# Changing a nanobody against 3-hydroxyacyl-ACP dehydratase, round by round

The target is 3-hydroxyacyl-ACP dehydratase from Flavobacteriaceae.

Target sequence: MNLDNFYKIQSRKLVDESSLSVTLQLNDAHIIYTGHFPNHPVLPGVAMFQIIKELSEEHFNTTFFMQHVSRAKFLNLVDPFQNNVLVFQLVFQQEENTLKVKNSTTFANGVSVMQCSLVFRELC

Starting nanobody, numbered sequentially along the chain: EVQLVESGGGVVQPGGSLRLSCAASGFIFSIYDMSWVRQAPGKGPEWVSYIMTNNPNPRYADSVKGRFTISRDNSKNTLYLQMNSLRPEDTALYYCAKPKSVFSAGPVDLSSQGTLVTVSS

Predicted starting complex, target first:
């Protein structure tokens, strides 16, 4: 089993020209949760960085390399059997061939899950 | 190169305490969620505890909850496991673990030597 089928996008909303709000539903049947961790399913913290990368790649229709992660703060663990809907609030700053992303991730009810800043480089 | 070096193991009596350390290098420690995993003689790996970078709510296997405390110091690239009220069943080789890849759907990578904890009278 690989990383495919990890989540479904429920909605995308342009908040303004550089801000995107994405609501997604995690696949709580994903094999990762059997090993991470047995009887204690937890969305891996690093998986959230990959999700942000994929959301950004889809939005800009390009492929990125994750160059830098800064200011990562995890406020709540995600048990996908208890809460499988996440809202990613992404703020983009595009420079030449780099993309800076500020992310605030919440549960559907607005409770904060994670905040981070990422830098992506466009792959030619 | 990624390196994880565990220390602090030893021989203790039941009810005793030990504090394990894991020195990390070769990656940006502060952005990775980290785990402790143990392997008792003749058994497969068992997850023990999990902590995100600054999450105040770490997770524990049921067998150690209330007795073990995971913590980290990101300025020192070090992960810790405080083990109290140790039992003979806690005898194992203890490893710290970094996620192998972001969406890896398997057990974490156990490439280090670990630190041995023996609980016996």
């Amino acid at each position: 089993m690989n990383l495919d089928n990890f989540y479904k996008i429920q909605s995308r909303k342009l908040v303004d020209e550089s801000s995107l709000s994405v609501t997604l539903q995690l696949n709580d049947a994903h094999i990762i949760y059997t090993g991470h961790f047995p009887n204690h399913p937890v969305l891996p913290g690093v998986a959230m960085f990959q999700i942000i990368k994929e959301l950004s790649e889809e939005h800009f229709n390009t492929t990125f390399f994750m160059q830098h992660v800064s200011r990562a703060k995890f406020l709540n663990l995600v048990d996908p059997f208890q809460n499988n809907v996440l809202v990613f609030q992404l703020v983009f700053q595009q420079e030449e061939n780099t993309l800076k992303v500020k992310n605030s991730t919440t549960f559907a009810n607005g409770v904060s899950v994670m905040q981070c800043s990422l830098v992506f480089r466009e792959l030619c | 190169e990624v390196q994880l070096v565990e220390s602090g193991g030893g021989v203790v009596q039941p009810g005793g305490s030990l504090r394990l350390s894991c020195a990390a290098s070769g990656f940006i420690f502060s952005i990775y969620d980290m785990s402790w995993v143990r392997q008792a003689p003749g058994k497969g790996p068992e997850w023990v505890s999990y902590i995100m970078t600054n999450n105040p709510n770490p997770r524990y296997a049921d067998s150690v909850k209330g007795r073990f405390t995971i913590s980290r110091d990101n300025s020192k690239n070090t992960l810790y496991l405080q083990m109290n009220s140790l039992r003979p069943e806690d005898t194992a080789l203890y490893y710290c673990a970094k996620p192998k890849s972001v969406f890896s759907a398997g057990p974490v990578d156990l490439s280090s030597q670990g630190t041995l904890v023996t609980v016996s009278s």

All structures and outcomes here are computed predictions, and none has been tested experimentally.

## Round 1: N54D/A105P

The predicted outcome of N54D/A105P is a large loss of binding relative to the start. Binder N54, in the CDR2 loop, rests against target K73 and hydrogen-bonds to the backbone of target F74. Binder A105, in CDR3, only grazes target I31 and I32. The variant cannot be placed reliably on the target, and either the new charge or the rigid proline could be responsible.

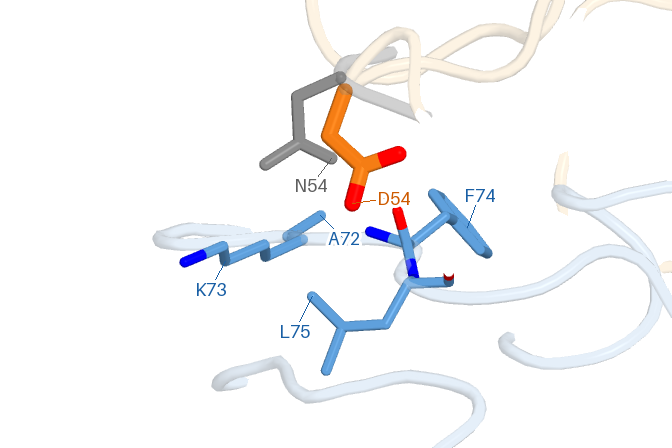
N54D laid onto the earlier pose, with the old side chain gray, the new one orange and target A72, K73, F74 and L75 blue. Only one of the repeated predictions is pictured each time, with dashes for its possible hydrogen bonds; the text goes by what most predictions agree on, which may be fewer bonds.

## Round 2: Y50F

Predicted binding strength for Y50F is far lower than for the starting design. Binder Y50, at the beginning of CDR2, lies against target loop residues H36, F37 and V42 and hydrogen-bonds to the backbone of target G45. Phenylalanine keeps the ring but lacks the hydroxyl, and no dependable pose emerges. This suggests that the starting interface relies on that bond.

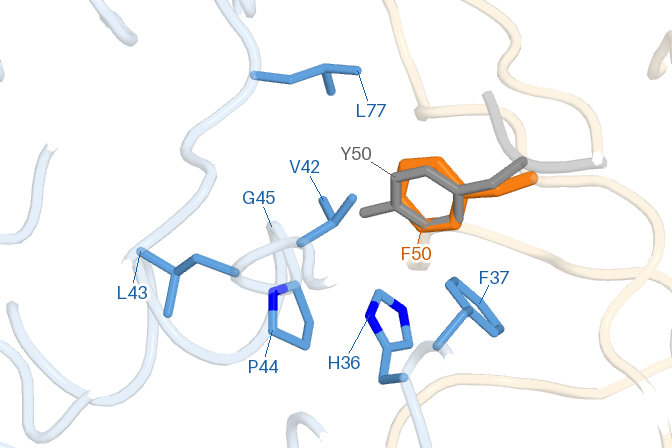
Y50F beside target H36, F37, V42 and G45.

## Round 3: A105P

Compared with the start, A105P is predicted to be far worse. The alanine's light touch on target I31 and I32 gives way to an uncertain pose, so this change alone could account for round 1. Proline restricts the backbone and removes its amide hydrogen, which may distort CDR3. A residue can matter even when it makes little contact.

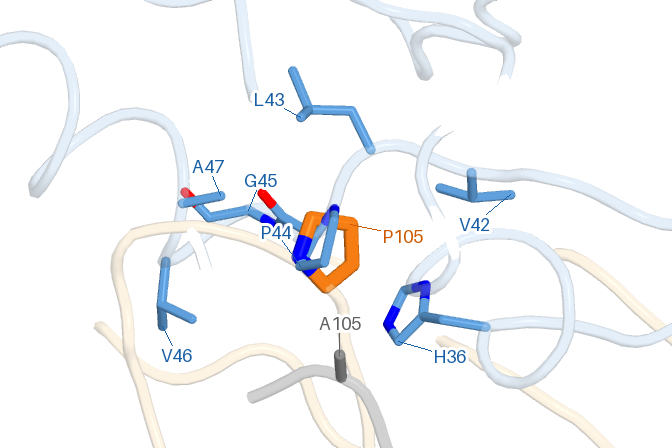
A105P laid onto the earlier pose, near target H36, P44, G45 and V46.

## Round 4: D33T/N54Q

The computed verdict on D33T/N54Q is that it strongly destabilizes binding. Both original residues hydrogen-bond to the target backbone: binder D33, in CDR1, to G45, and binder N54 to F74. Threonine removes a carboxylate and glutamine lengthens an amide side chain, so either could upset the bonding geometry. The variant has no trustworthy pose, and the pairing leaves the cause open.

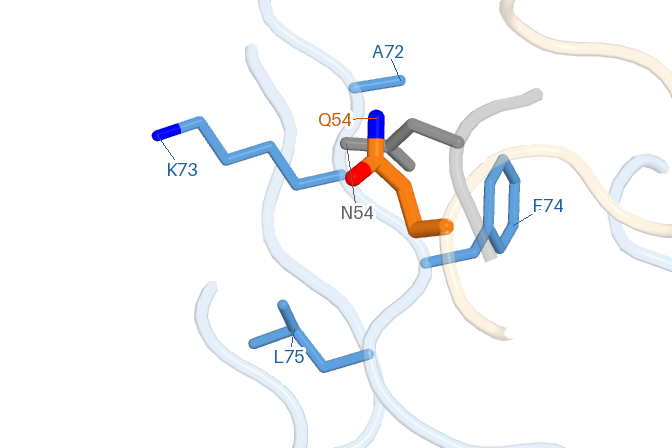
N54Q beside target A72, K73, F74 and L75.

## Round 5: Y50E/N54M

As a variant of the start, Y50E/N54M is expected to be a much weaker binder. Glutamate puts a charge where an aromatic ring meets target H36, F37 and V42. Methionine removes the polar amide beside the backbone of target F74. Both are plausible costs, but the pose is unresolved and their effects cannot be separated.

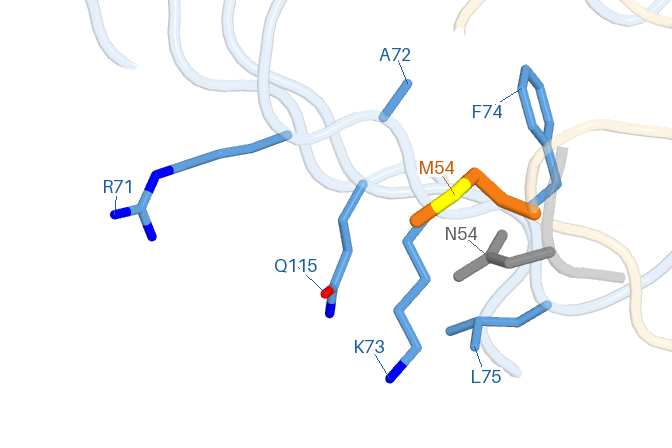
N54M laid onto the earlier pose, near target R71, K73, F74 and Q115.

## Round 6: V102I

The outcome of V102I is a predicted loss of binding, though a smaller one than in the preceding rounds. Binder V102, in CDR3, sits against V46, A47 and Q50 on a target helix. Isoleucine is similarly branched and hydrophobic but one carbon larger, and the complex becomes uncertain. Space against this helix may be tight.

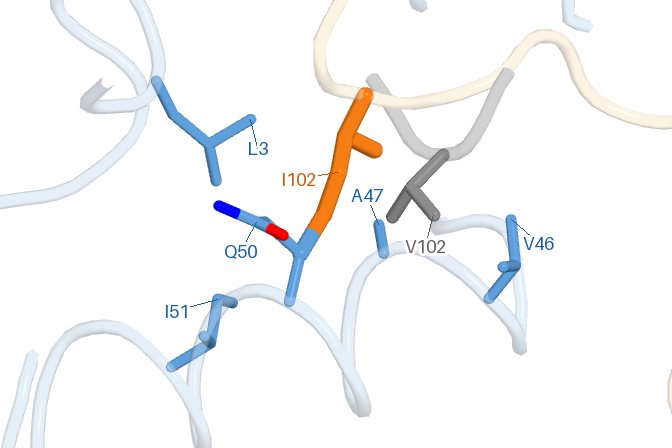
V102I among target L3, V46, A47, Q50 and I51.

## Round 7: N54D/P107V

Modelled binding for N54D/P107V is far weaker than for the start, which remains the best design so far. Binder P107 has no consistent target contact, whereas N54 engages the target strand at K73 and F74. Aspartate might seem a good partner for a lysine, but it gives up asparagine's side-chain hydrogen-bond donor. That explanation stays tentative, since no clear pose emerges and N54D again comes with another change.

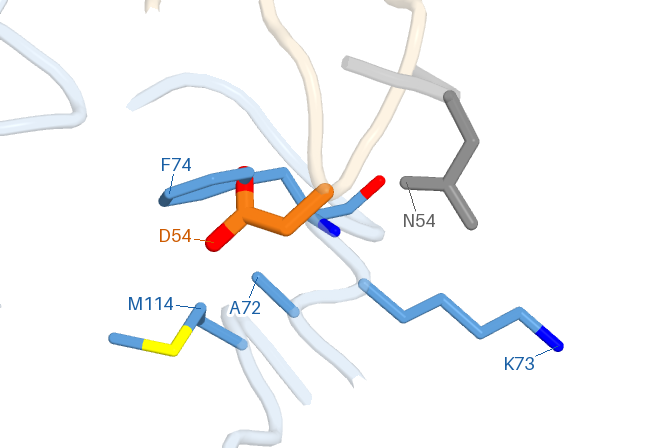
N54D laid onto the earlier pose, near target A72, K73, F74 and M114.

## Round 8: Y50V/F103I

Against the start, Y50V/F103I comes out far worse in the prediction. Binder F103 nestles against target L3, F6, A47 and Q50, while Y50 covers target H36, F37 and V42 and bonds to G45. Smaller branched side chains probably fill these sites less well than aromatic rings do. The variant's placement is unreliable, and neither change can be singled out.

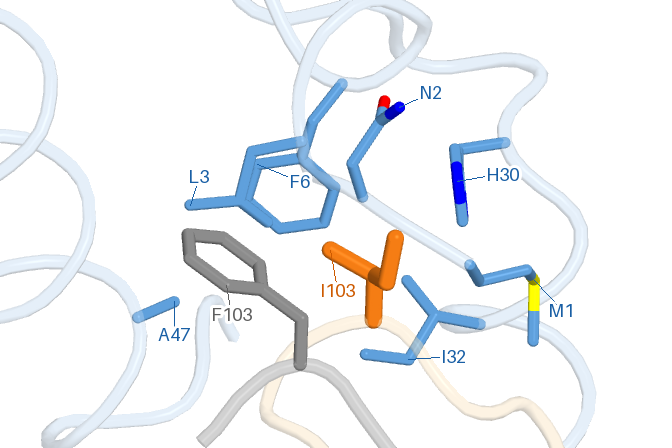
F103I near target M1, N2, L3, F6 and A47.

## Round 9: Y32L

The change Y32L is predicted to stabilize binding. In CDR1, binder Y32 presses against target V46, whereas leucine only brushes it. The contacts do not explain the gain, although a smaller side chain might let neighbouring loops settle more comfortably. Y32L is carried forward.

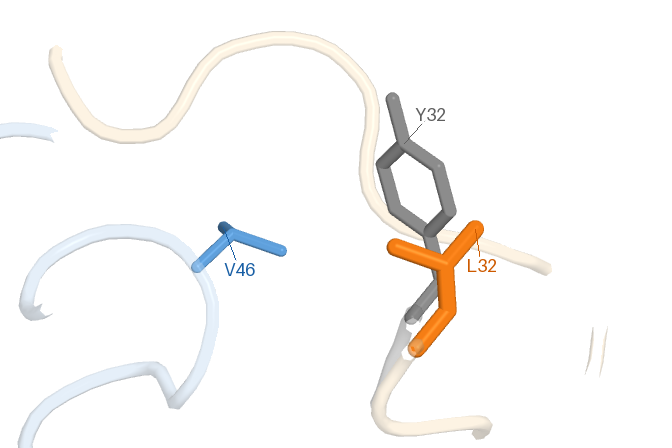
Y32L beside target V46.

## Round 10: D33T

As a variant of the Y32L design, D33T is a much weaker predicted binder. Binder D33 hydrogen-bonds to the backbone of target G45, and with threonine there is no convincing pose. Unlike round 4, this isolates the change. G45 begins a helix, where exposed backbone amides often welcome a carboxylate, so aspartate's charge and reach may both matter.

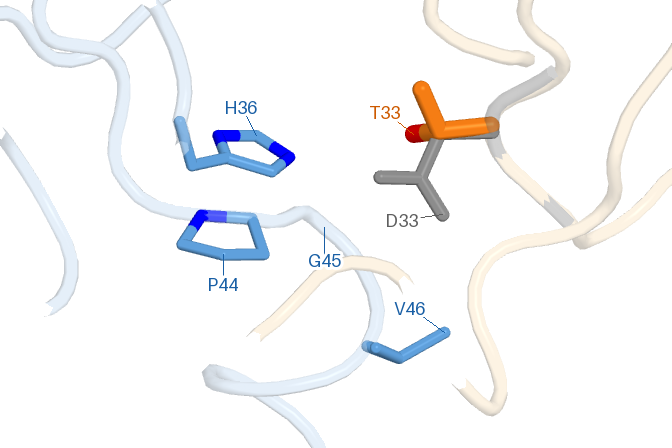
D33T laid onto the earlier pose, near target H36, P44, G45 and V46.

## Round 11: P58T/P107L

The outcome of P58T/P107L is a predicted gain in binding over the Y32L design. Neither binder proline has a lasting target contact. Afterwards, T58 just reaches target L77, and L107 still has no steady partner.

The larger differences lie elsewhere. Binder N57 gains a hydrogen bond to the backbone of target F74, binder V102 meets target L3, and binder F103 trades target F6 for M1. Binder Y50 loses its bond to target G45. Replacing the prolines may let the loops adjust, though their separate contributions are unknown. Both changes join Y32L in the best design so far.

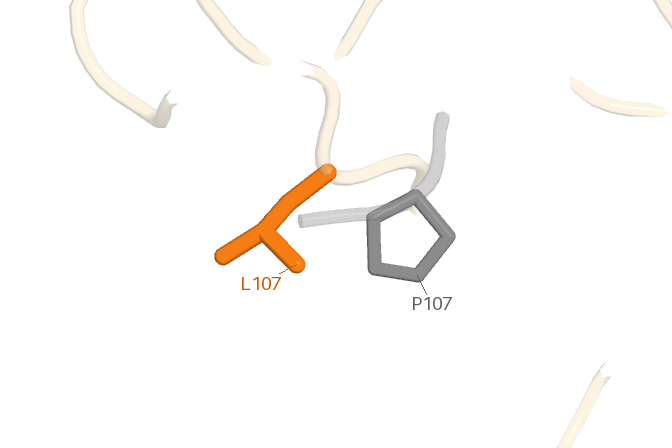
P107L, with no target residue close enough to be drawn.

## Round 12: Y50F/T53G

Predicted binding strength for Y50F/T53G is higher than for the best design so far. Binder F50 keeps the contacts with target H36, F37 and V42, dropping one that Y50 has by now made with L77. Binder T53 leans on target F74, which glycine scarcely reaches. Meanwhile, binder N54 settles against target K73 and F74, and binder A105 against target I32.

Compare round 2, where Y50F is very costly. Here the bond to target G45 is already gone, so the hydroxyl may be dispensable, and glycine may also help CDR2 bend toward the strand. Neither change can take sole credit, but the comparison warns against judging a substitution from one background. Both are kept.

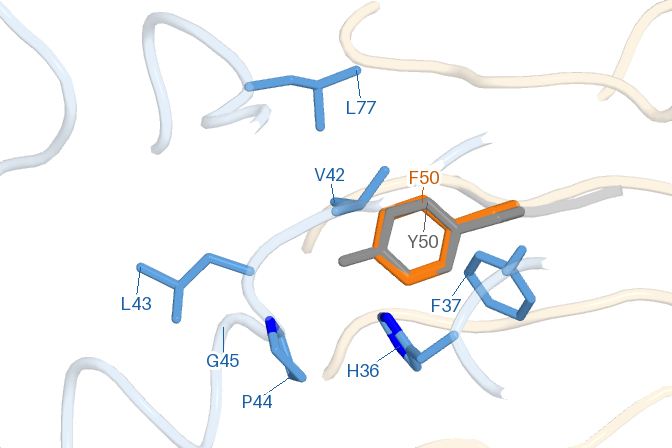
Y50F beside target H36, F37, V42, G45 and L77.

## Round 13: A105D

Set against the best design so far, A105D is predicted to be far worse. Binder A105 now sits on the hydrophobic target residue I32, and aspartate leaves the pose in doubt. Partly burying a charge there would probably be costly. Together with A105P, this suggests a preference for a small, uncharged residue that does not constrain the backbone.

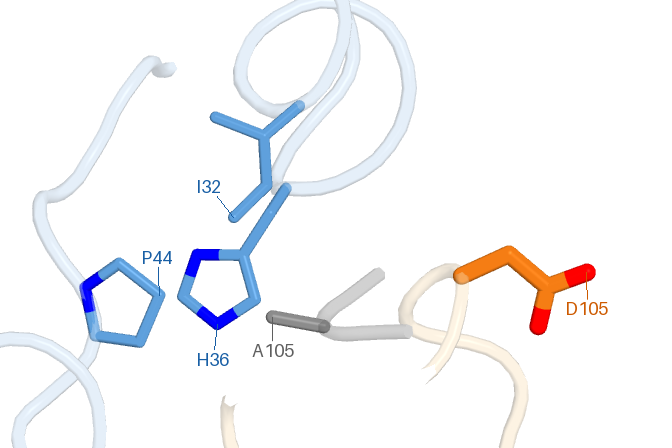
A105D laid onto the earlier pose, near target I32, H36 and P44.

## Round 14: G53W

The computed verdict on G53W is a severe destabilization of binding. Binder G53 only skims target F74, so a large ring might appear to offer extra packing, yet the variant finds no reliable placement. Tryptophan may crowd the target strand or strain CDR2. Since threonine is accommodated in earlier designs, excess bulk seems likelier than a strict need for glycine.

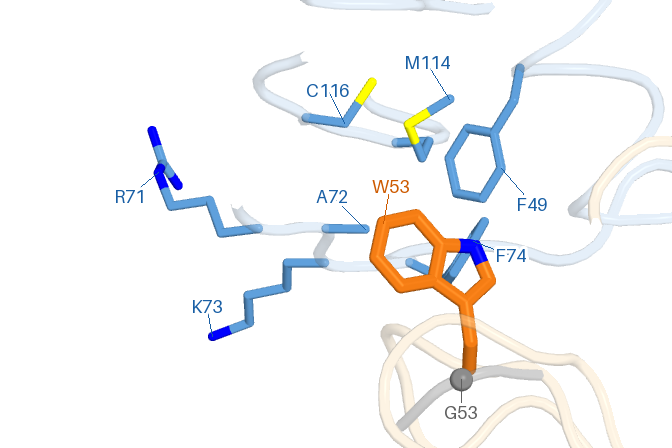
G53W laid onto the earlier pose, near target F49, A72, K73 and F74.

## Round 15: G106Y

As a variant of the best design so far, G106Y is expected to bind about equally well. Binder G106 lightly touches target G35 and H36. Tyrosine lies against both and reaches target I32, but binder A105 loses its own contact with I32. The gain and loss may cancel, and the change is not kept.

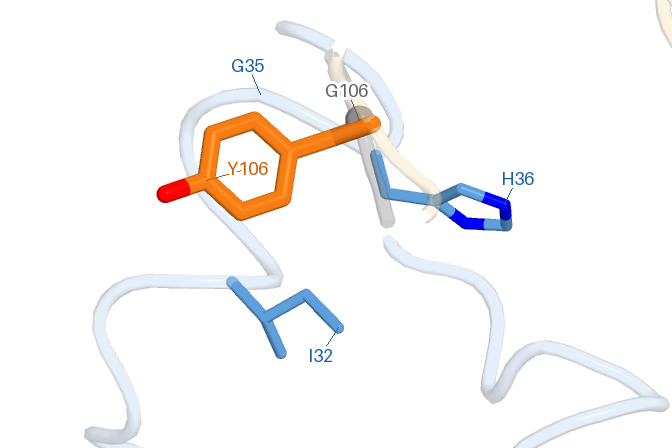
G106Y beside target I32, G35 and H36.

## The best design overall

The best design comes from round 12 and carries Y32L/Y50F/T53G/P58T/P107L. It is predicted to bind far better than the start, with a confidently modelled interface.

Final sequence: EVQLVESGGGVVQPGGSLRLSCAASGFIFSILDMSWVRQAPGKGPEWVSFIMGNNPNTRYADSVKGRFTISRDNSKNTLYLQMNSLRPEDTALYYCAKPKSVFSAGLVDLSSQGTLVTVSS

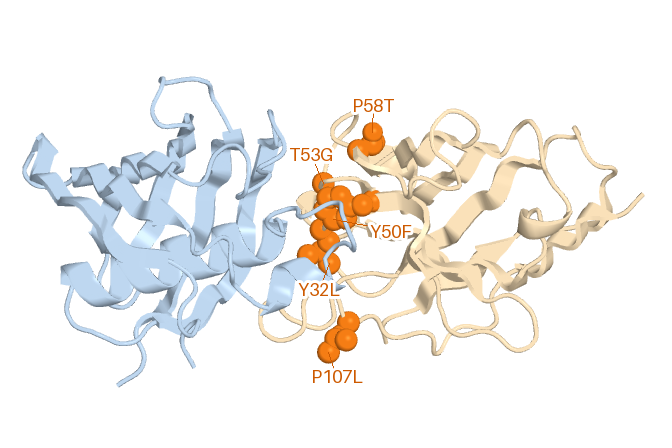
The final complex, with the target pale blue, the binder pale orange and the side chains that differ from the start as orange spheres.

## What this target wants from a binder

The predictions favor polar side chains placed to meet the target backbone: binder D33 at target G45, and binder N54 and N57 at target F74. The evidence is clearest for aspartate at 33, since N54 is never changed alone and N57 is never varied.

Around these bonds, they favor well-fitted hydrophobic packing. Binder position 50 suits an aromatic ring against target H36, F37 and V42, with the need for a hydroxyl depending on the background. Binder V102 and F103 bridge the target's N-terminus and the helix bearing Q50, while A105 meets target I32.

Other binder positions contribute contacts but go untested. I31 meets target F49, V69 and A72; W47 and D62 engage the target loop at H40; M52 and R59 lie against target L77; and P99 rests on target V46.

At binder positions with little direct contact, the predictions favor leucine at 32, P58T together with P107L, and glycine at 53 together with F50. They argue against threonine at 33, tryptophan at 53, isoleucine at 102, and proline or aspartate at 105. Extra packing at 106 brings no predicted benefit, so each change is best judged by what happens across the whole interface.